Changes to a Nanobody Against a TrmB Family Transcriptional Regulator

Target, a TrmB family transcriptional regulator from Salinigranum: MTQLAAPTTQSTTVDPLPSAIDSASAKLVYLYLDTVGPTTITELSAALDMRMLGLYSVLDTLASDGLVDSEGETYFLA
Starting nanobody: QVQLQESGGGLVQPGGSLRLSCAASGTNISIYDMGWYRQAPGKERELVASIYSDGITEYAESVEGRFTISRDNVKNTLYLQMNSLKPEDTAMYYCRDLGWTSWGQGTQVTVSS

The two are predicted to dock like this:
Amino acid sequence: MTQLAAPTTQSTTVDPLPSAIDSASAKLVYLYLDTVGPTTITELSAALDMRMLGLYSVLDTLASDGLVDSEGETYFLA
Amino acid sequence: QVQLQESGGGLVQPGGSLRLSCAASGTNISIYDMGWYRQAPGKERELVASIYSDGITEYAESVEGRFTISRDNVKNTLYLQMNSLKPEDTAMYYCRDLGWTSWGQGTQVTVSS
Repeated sequence: MTQLAAPTTQSTTVDPLPSAIDSASAKLVYLYLDTVGPTTITELSAALDMRMLGLYSVLDTLASDGLVDSEGETYFLA
Repeated sequence: QVQLQESGGGLVQPGGSLRLSCAASGTNISIYDMGWYRQAPGKERELVASIYSDGITEYAESVEGRFTISRDNVKNTLYLQMNSLKPEDTAMYYCRDLGWTSWGQGTQVTVSS
């Protein structure tokens, strides 16, 4: 029952973030998409309590780095 | 095919005003999230004003209180009213659907004494 073994290769939280992500807002958005999967801009805004203007800016940066893609109004990890 | 054409830029003194226009064809822009970006030489593009499909507007801190985004559904045109212009507002200005990746030619705004 008590499993004190070193954590497996599976973290109980999230995988390490790509080193290319260097802002807190970008890390939060990336982590959310990694955890939840495809999400719309309005869902991201509500979930992360971020203004849509800032989200569009962050998503533009993540997309230019090849880390995020979109289809319609839905964003997801590339 | 949606086409966007920016206009209205020019040379203005600090403290002056300009109104930029973005004429659209091929779709009704009122159903999209639209915005104005700017890019100064050697800098990355910056989203400075947005108007969403539900009519809500947002602004970057650097321009809030000075810039106003709006649209005219009859003319299918997006506007950016820029007041109290500063030298740091000097840039090429672009309009775009916020979900798109393509860019037009832009319109130059130069604020210089």

The structures and the binding outcomes described here are all computed, none is measured, and so every effect on binding is a prediction. Residue numbers simply count along each chain shown, not along an antibody numbering scheme.

1. What happens when the incumbent, at this point the starting nanobody, takes the changes E58→A and L98→I together? E58 sits in CDR2, where it packs against target residues R51 and L53 and its side chain hydrogen-bonds to the backbone of M52 and L53. L98, in CDR3, packs against the target's Y56. Prediction: binding is greatly reduced, and the incumbent stays. The model finds no placement it can trust, so no new contacts can be described. Alanine is too short and nonpolar to replace glutamate's hydrogen bonds, which may be part of the reason, but the pair does not show which change matters more.

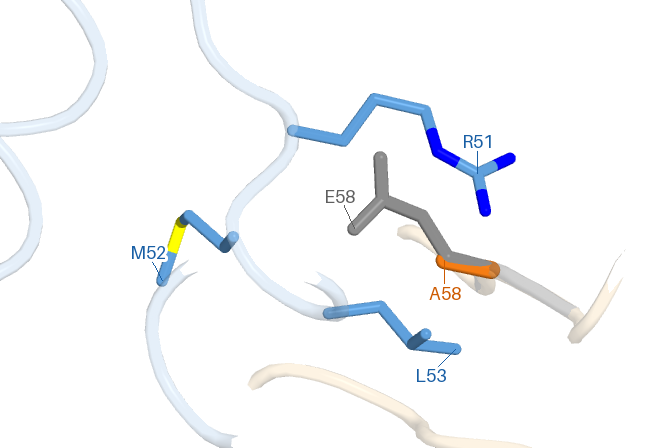
The change E58→A laid onto the earlier design's pose, with the old side chain gray, the new one orange, and target residues R51, M52 and L53 blue. Dashes in these pictures mark polar contacts in a single prediction; only those that persist from model to model count as bonds in the text.

2. Can a larger greasy residue serve at 58 if CDR3 also gains an aromatic ring? This design makes the changes E58→L and L98→F. In the incumbent, E58 still bonds to the backbone of target residues M52 and L53 and lies against R51 and L53, while L98 rests on Y56. Prediction: the combination is computed to be strongly unfavorable, and it is set aside. Again the modelled complex is too uncertain to read contacts from. Leucine has bulk but no charge or hydrogen-bonding group, so it probably cannot do glutamate's polar work; the share owed to L98→F is unknown.

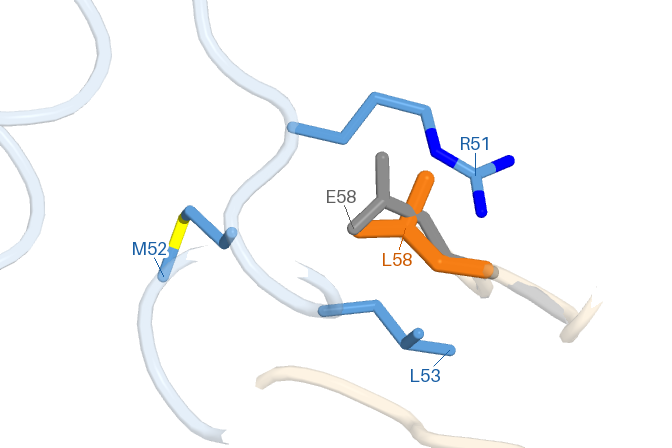
The change E58→L laid onto the earlier design's pose, with target residues R51, M52 and L53.

3. How much do two lightly engaged CDR2 positions matter? The changes are S50→T and Y59→N. Both old residues make only marginal contact with the target's L53. Prediction: binding is heavily impaired, and the incumbent is kept. No reliable pose emerges for either new residue. The slight contacts of S50 and Y59 do not explain so large a drop, and with both positions altered at once, neither can be singled out.

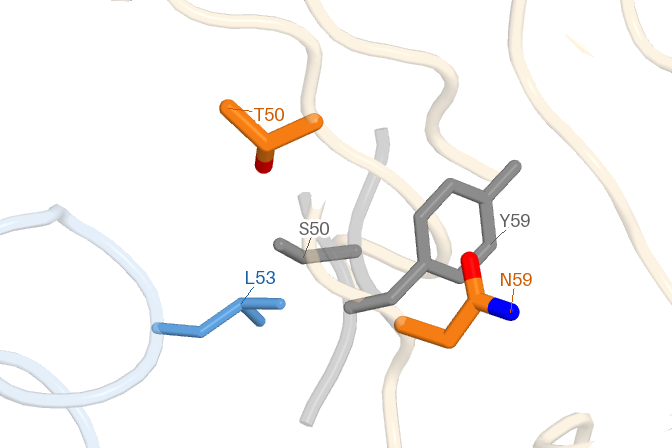
The changes Y59→N and S50→T near target residue L53.

4. What if CDR2 becomes bulkier through S50→M and Y52→W? S50 only grazes L53 of the target. Y52 does more: its ring packs on M52 and Y56, and its side chain hydrogen-bonds to the backbone of L53. Prediction: the pair is expected to hurt binding badly, so neither change is carried forward. The model gives no dependable interface for the new residues. Tryptophan keeps an aromatic ring but lacks tyrosine's hydroxyl, so the bond to L53 may be lost; the bulk of methionine at 50 could also contribute.

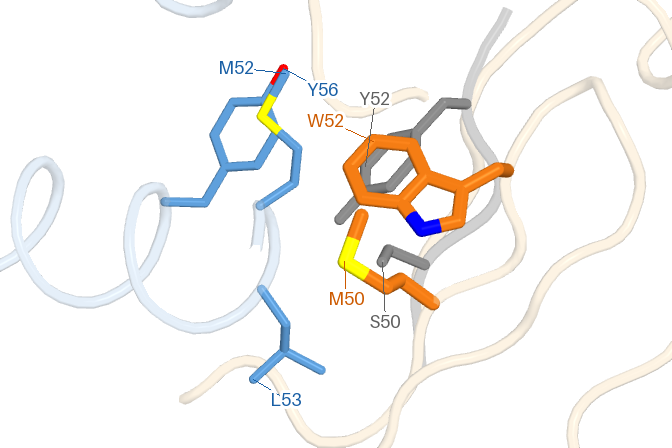
The changes Y52→W and S50→M, with target residues M52, L53 and Y56.

5. Is the negative charge at 58 enough if the side chain is shorter? Here E58→D is paired with G99→D. E58 has its packing on target residues R51 and L53 and its bonds to the backbone of M52 and L53; G99, in CDR3, has little more than a passing contact with Y75. Prediction: the design is computed to be much less favorable than the incumbent, which remains in place. Its pose is not trustworthy. Aspartate keeps the charge but is one carbon shorter, so it may not reach the same partners, although the added charge at 99 could equally be at fault.

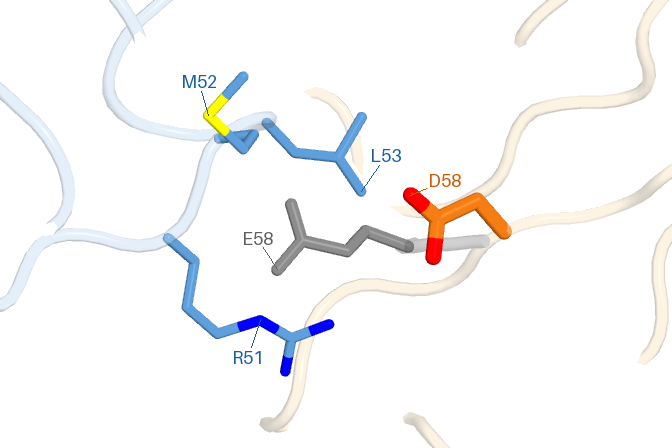
The change E58→D, with target residues R51, M52 and L53.

6. Can the contact with the target's Y56 be made entirely greasy? The changes are D33→L in CDR1 and L98→I in CDR3. D33 both hydrogen-bonds to Y56 and packs on it, and L98 packs on the same tyrosine. Prediction: this is predicted to be very harmful, and the incumbent survives. The new side chains have no confidently modelled contacts. Leucine cannot hydrogen-bond through its side chain, so losing that link to Y56 is a plausible cause, with the effect of L98→I left unresolved.

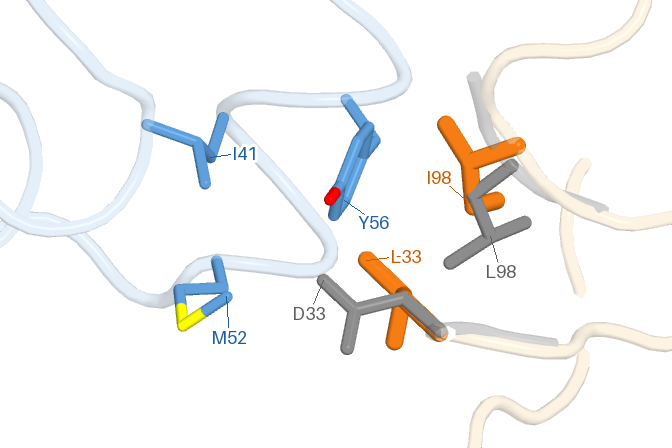
The changes D33→L and L98→I laid onto the earlier design's pose, with target residues I41, M52 and Y56.

7. What do two aliphatic residues do in the middle of CDR2? This design carries Y52→L and E58→V. Y52 packs on target residues M52 and Y56 and bonds to the backbone of L53; E58 bonds to the backbone of M52 and L53 and packs on R51 and L53. Prediction: binding falls by a wide margin, and both changes are dropped. The model cannot settle on an interface. Both replacements lack polar side-chain groups, so the hydrogen bonds to the target's backbone are probably lost together.

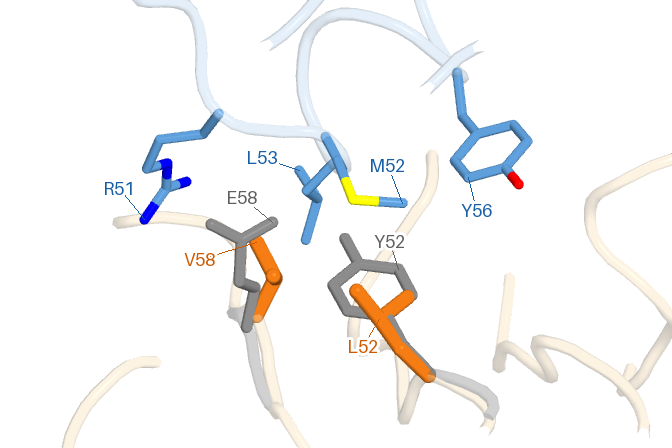
The changes Y52→L and E58→V laid onto the earlier design's pose, with target residues R51, M52, L53 and Y56.

8. Does one extra carbon at position 33 make a difference? The changes are D33→E and Y59→D. D33 hydrogen-bonds to and packs on the target's Y56, while Y59 has only a faint contact with L53. Prediction: the pair is expected to be severely detrimental, and the incumbent holds. No contacts can be assigned with confidence. Glutamate has the same charge as aspartate but is longer, so it may fit less well against Y56; the new charge at 59 is an alternative suspect.

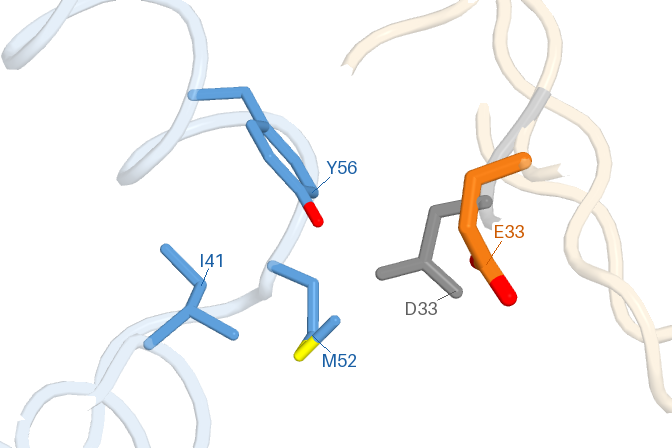
The change D33→E, with target residues I41, M52 and Y56.

9. Could more aromatic surface help? The changes are Y59→W in CDR2 and L98→Y in CDR3. Y59 lies at the edge of the interface by L53, and L98 packs against the ring of Y56 on the target. Prediction: binding is reduced sharply, and the incumbent is unchanged. The new rings have no dependable placement. Both replacements are larger than the residues they replace, so crowding is possible, but the contacts do not establish it.

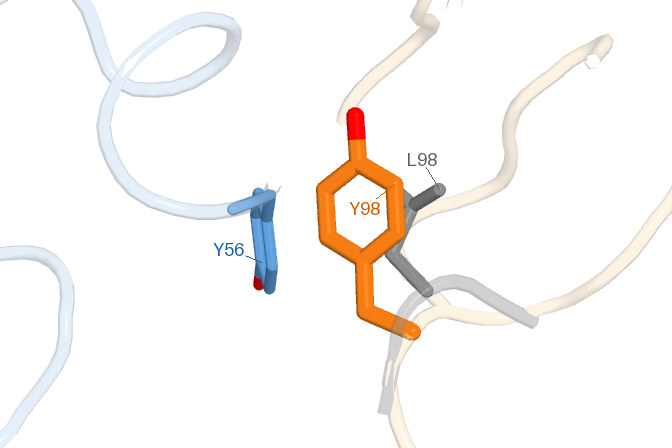
The change L98→Y laid onto the earlier design's pose, with target residue Y56.

10. What if the arginine of CDR3 gives up its charge? R96→Y is joined by Y59→D. R96 forms a salt bridge with D60 of the target, whereas Y59 makes only slight contact with L53. Prediction: this design is computed to be far less favorable, and it is rejected. The resulting pose is unreliable. Tyrosine is uncharged and cannot form a salt bridge with D60, a likely loss, though Y59→D changes the charge as well and the two effects are not separated.

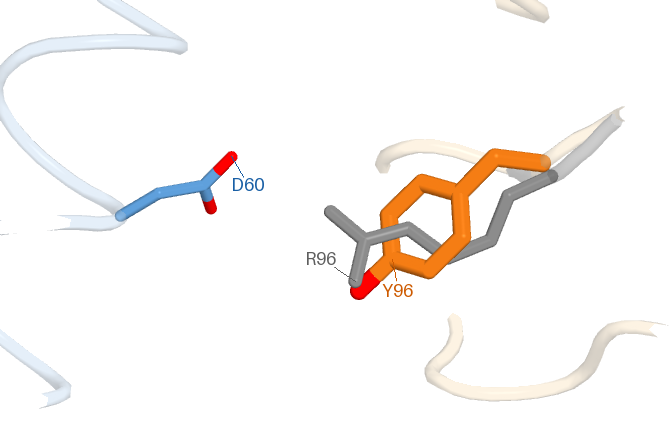
The change R96→Y laid onto the earlier design's pose, with target residue D60.

11. Can a tyrosine stand in for E58? The changes are E58→Y and G99→S. E58 offers its bonds to the backbone of target residues M52 and L53 along with packing on R51 and L53; G99 is only faintly in touch with Y75. Prediction: binding is strongly impaired, and the incumbent continues. No trustworthy contacts appear. Tyrosine is polar at its tip but bulky and uncharged, so it is probably a poor match for glutamate's role, while the small change at 99 remains untested alone.

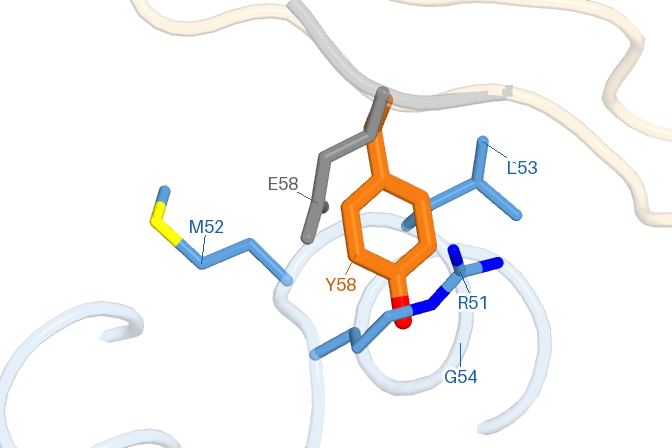
The change E58→Y laid onto the earlier design's pose, with target residues R51, M52, L53 and G54.

12. What does position 33 do without its charge? D33→N is combined with G99→T. D33 hydrogen-bonds to the target's Y56 and packs on it; G99 makes a weak contact with Y75. Prediction: binding is improved, and both changes enter the incumbent. N33 keeps the hydrogen bond to Y56, though its packing there is no longer seen, and T99 now packs on E73. Asparagine is close to aspartate in size and still polar, which may be why the bond survives, while threonine supplies a side chain that glycine lacks. The gain belongs to the pair.

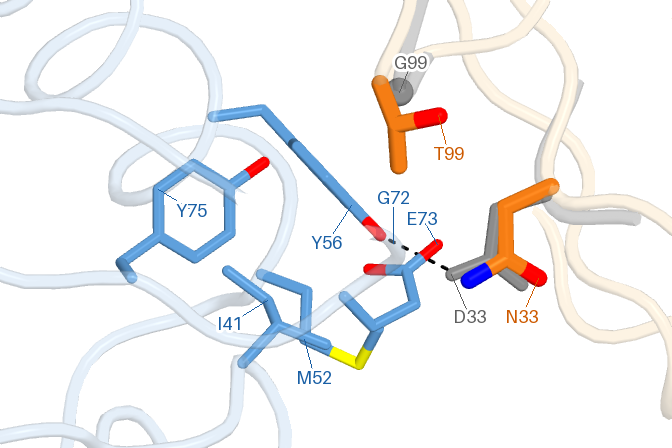
The changes D33→N and G99→T, with target residues I41, M52, Y56, G72, E73 and Y75.

13. Does Y52→W fare differently in the new incumbent, this time beside L98→K? Y52 packs on target residues M52 and Y56 and bonds to the backbone of L53, and L98 packs on Y56. Prediction: the pair is predicted to be very harmful, and the incumbent is retained. The model offers no confident interface. Lysine places a positive charge where a greasy side chain had been, which may spoil the packing on Y56, but Y52→W may be just as responsible.

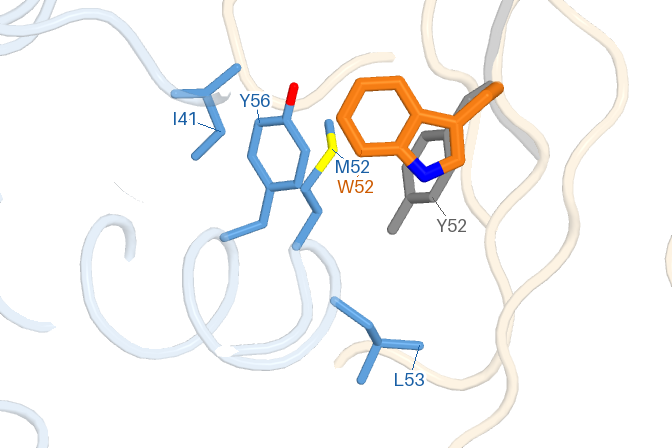
The change Y52→W laid onto the earlier design's pose, with target residues I41, M52, L53 and Y56.

14. What if CDR3 changes at two neighboring positions, with L98→D and T99→V? L98 packs on the target's Y56, and T99 packs on E73. Prediction: binding is expected to suffer greatly, and neither change is kept. Neither new residue can be placed reliably. Aspartate is charged and smaller than leucine, so it is unlikely to replace the greasy packing on Y56; whether valine at 99 adds to the damage cannot be told.

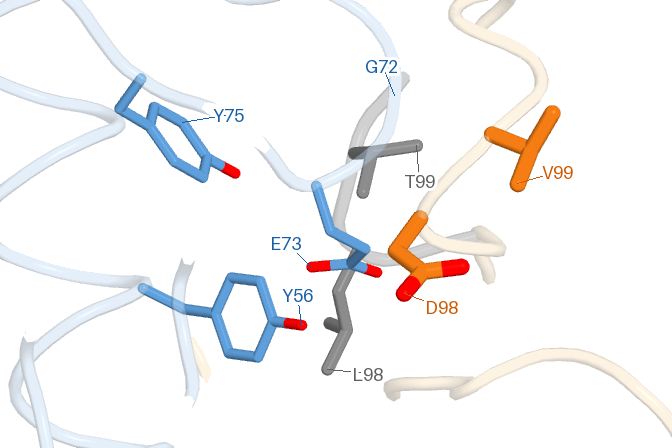
The changes L98→D and T99→V laid onto the earlier design's pose, with target residues Y56, G72, E73 and Y75.

15. Would a large ring at 99 do more than threonine? T99→F comes with Y59→N. T99 packs on the target's E73, and in this incumbent Y59 uses its backbone to hydrogen-bond with R51. Prediction: binding is reduced, plainly but less drastically than in the earlier setbacks, and the incumbent stays. F99 packs on both G72 and E73, N59 keeps the backbone bond, and E58 exchanges its packing on R51 for a salt bridge with it. These contacts look no poorer, so they do not explain the decline.

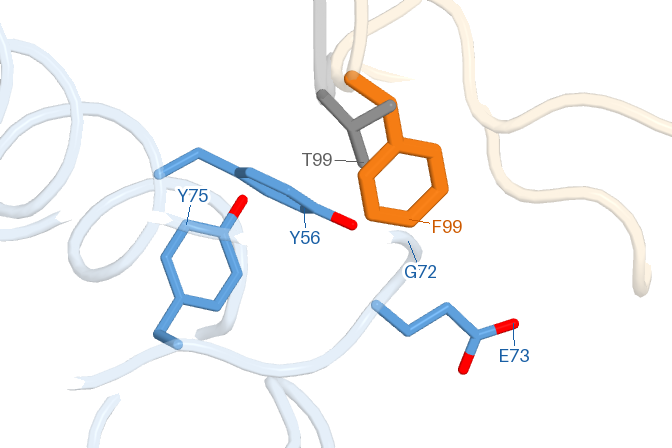
The change T99→F, with target residues Y56, G72, E73 and Y75.

16. Can position 33 take a longer, charged side chain now? The changes are N33→E and Y59→F. N33 hydrogen-bonds to the target's Y56, and Y59 holds R51 through its backbone. Prediction: the design is computed to be markedly unfavorable, and the incumbent is untouched. No firm pose is found. Glutamate is longer than asparagine and brings back a negative charge, either of which may disturb the contact with Y56, though Y59→F cannot be cleared.

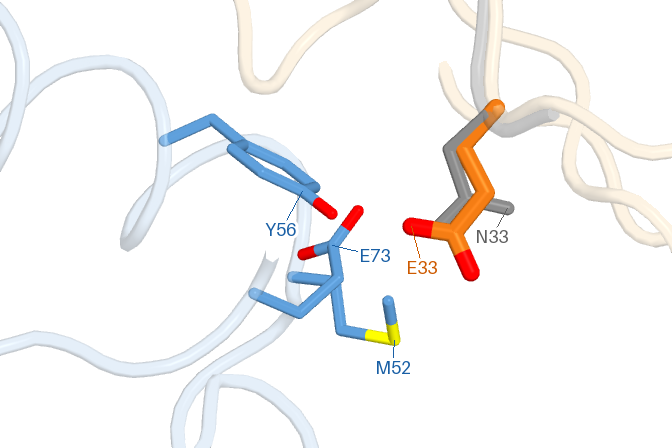
The change N33→E laid onto the earlier design's pose, with target residues M52, Y56 and E73.

17. What follows from trimming position 50 while changing a CDR3 residue that has no steady target contact? The changes are S50→G and W100→R; S50 makes only slight contact with the target's L53. Prediction: the pair is predicted to improve binding, and both changes are carried forward. G50 still just grazes L53 and R100 still has no lasting partner, but N33 now also packs on Y56. The direct contacts of the changed residues do not account for the gain, nor do they divide the credit.

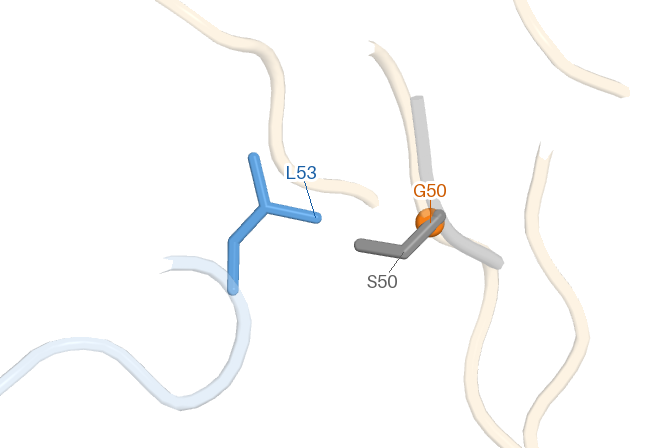
The change S50→G, with target residue L53.

18. Does position 59 need its aromatic ring? Y59→I is made with T101→S in CDR3. Y59 hydrogen-bonds to the target's R51 through its backbone, and T101 has no steady target contact. Prediction: the two changes together are computed to be favorable, and both join the incumbent. I59 keeps the backbone bond, as might be expected of a link that does not depend on the side chain. Elsewhere, E58 gains a salt bridge with R51 and T99 a hydrogen bond to E73, while N33 loses its packing on Y56. Which change brings this about is unclear.

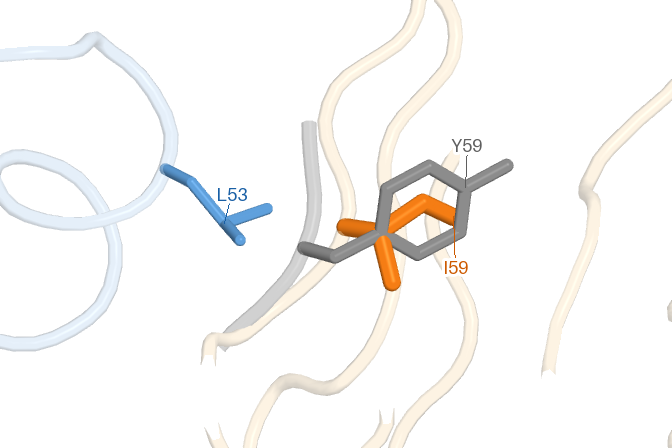
The change Y59→I, with target residue L53.

The last incumbent is the best design overall, with predicted binding far better than the starting nanobody's. It carries D33→N, S50→G, Y59→I, G99→T, W100→R and T101→S.
Final design: QVQLQESGGGLVQPGGSLRLSCAASGTNISIYNMGWYRQAPGKERELVAGIYSDGITEIAESVEGRFTISRDNVKNTLYLQMNSLKPEDTAMYYCRDLTRSSWGQGTQVTVSS

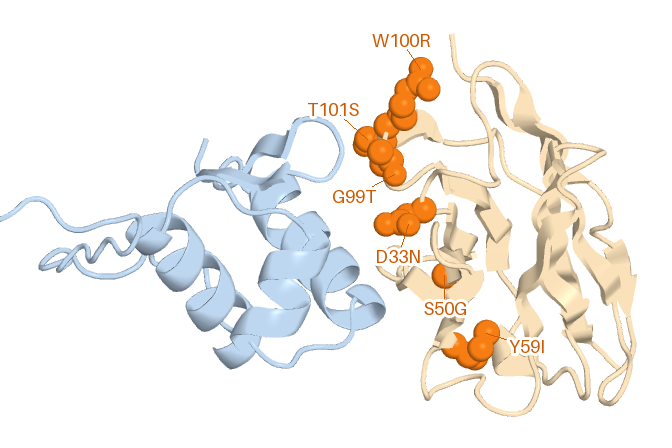
The whole final complex, with the target pale blue, the binder pale orange, and the side chains that differ from the start shown as orange spheres.

What does this target want from a binder? The predictions favor a polar CDR2 anchor, E58, bonded to the backbone of target residues M52 and L53 and paired with R51; alanine, leucine, valine, tyrosine and even aspartate all accompany large losses there. They favor tyrosine at 52, since tryptophan and leucine fare badly, and leucine at 98 against Y56, where no substitute succeeds. R96 suits the acidic D60, although only one replacement is tried. Position 33 seems to want a short polar side chain, asparagine above all, and not leucine or glutamate. At 99, threonine beside E73 appears in the best design, while aspartate, serine, valine and phenylalanine appear only in losing pairs. Position 50 seems to prefer being small, and 59 can lose its ring, though not to every replacement. Framework residues Y37, bonded to D60, and L47, packed on L53 and Y56, are never varied, so keeping them is the cautious choice. Because every design changes two positions at once, all these preferences remain tentative until each change is tried alone.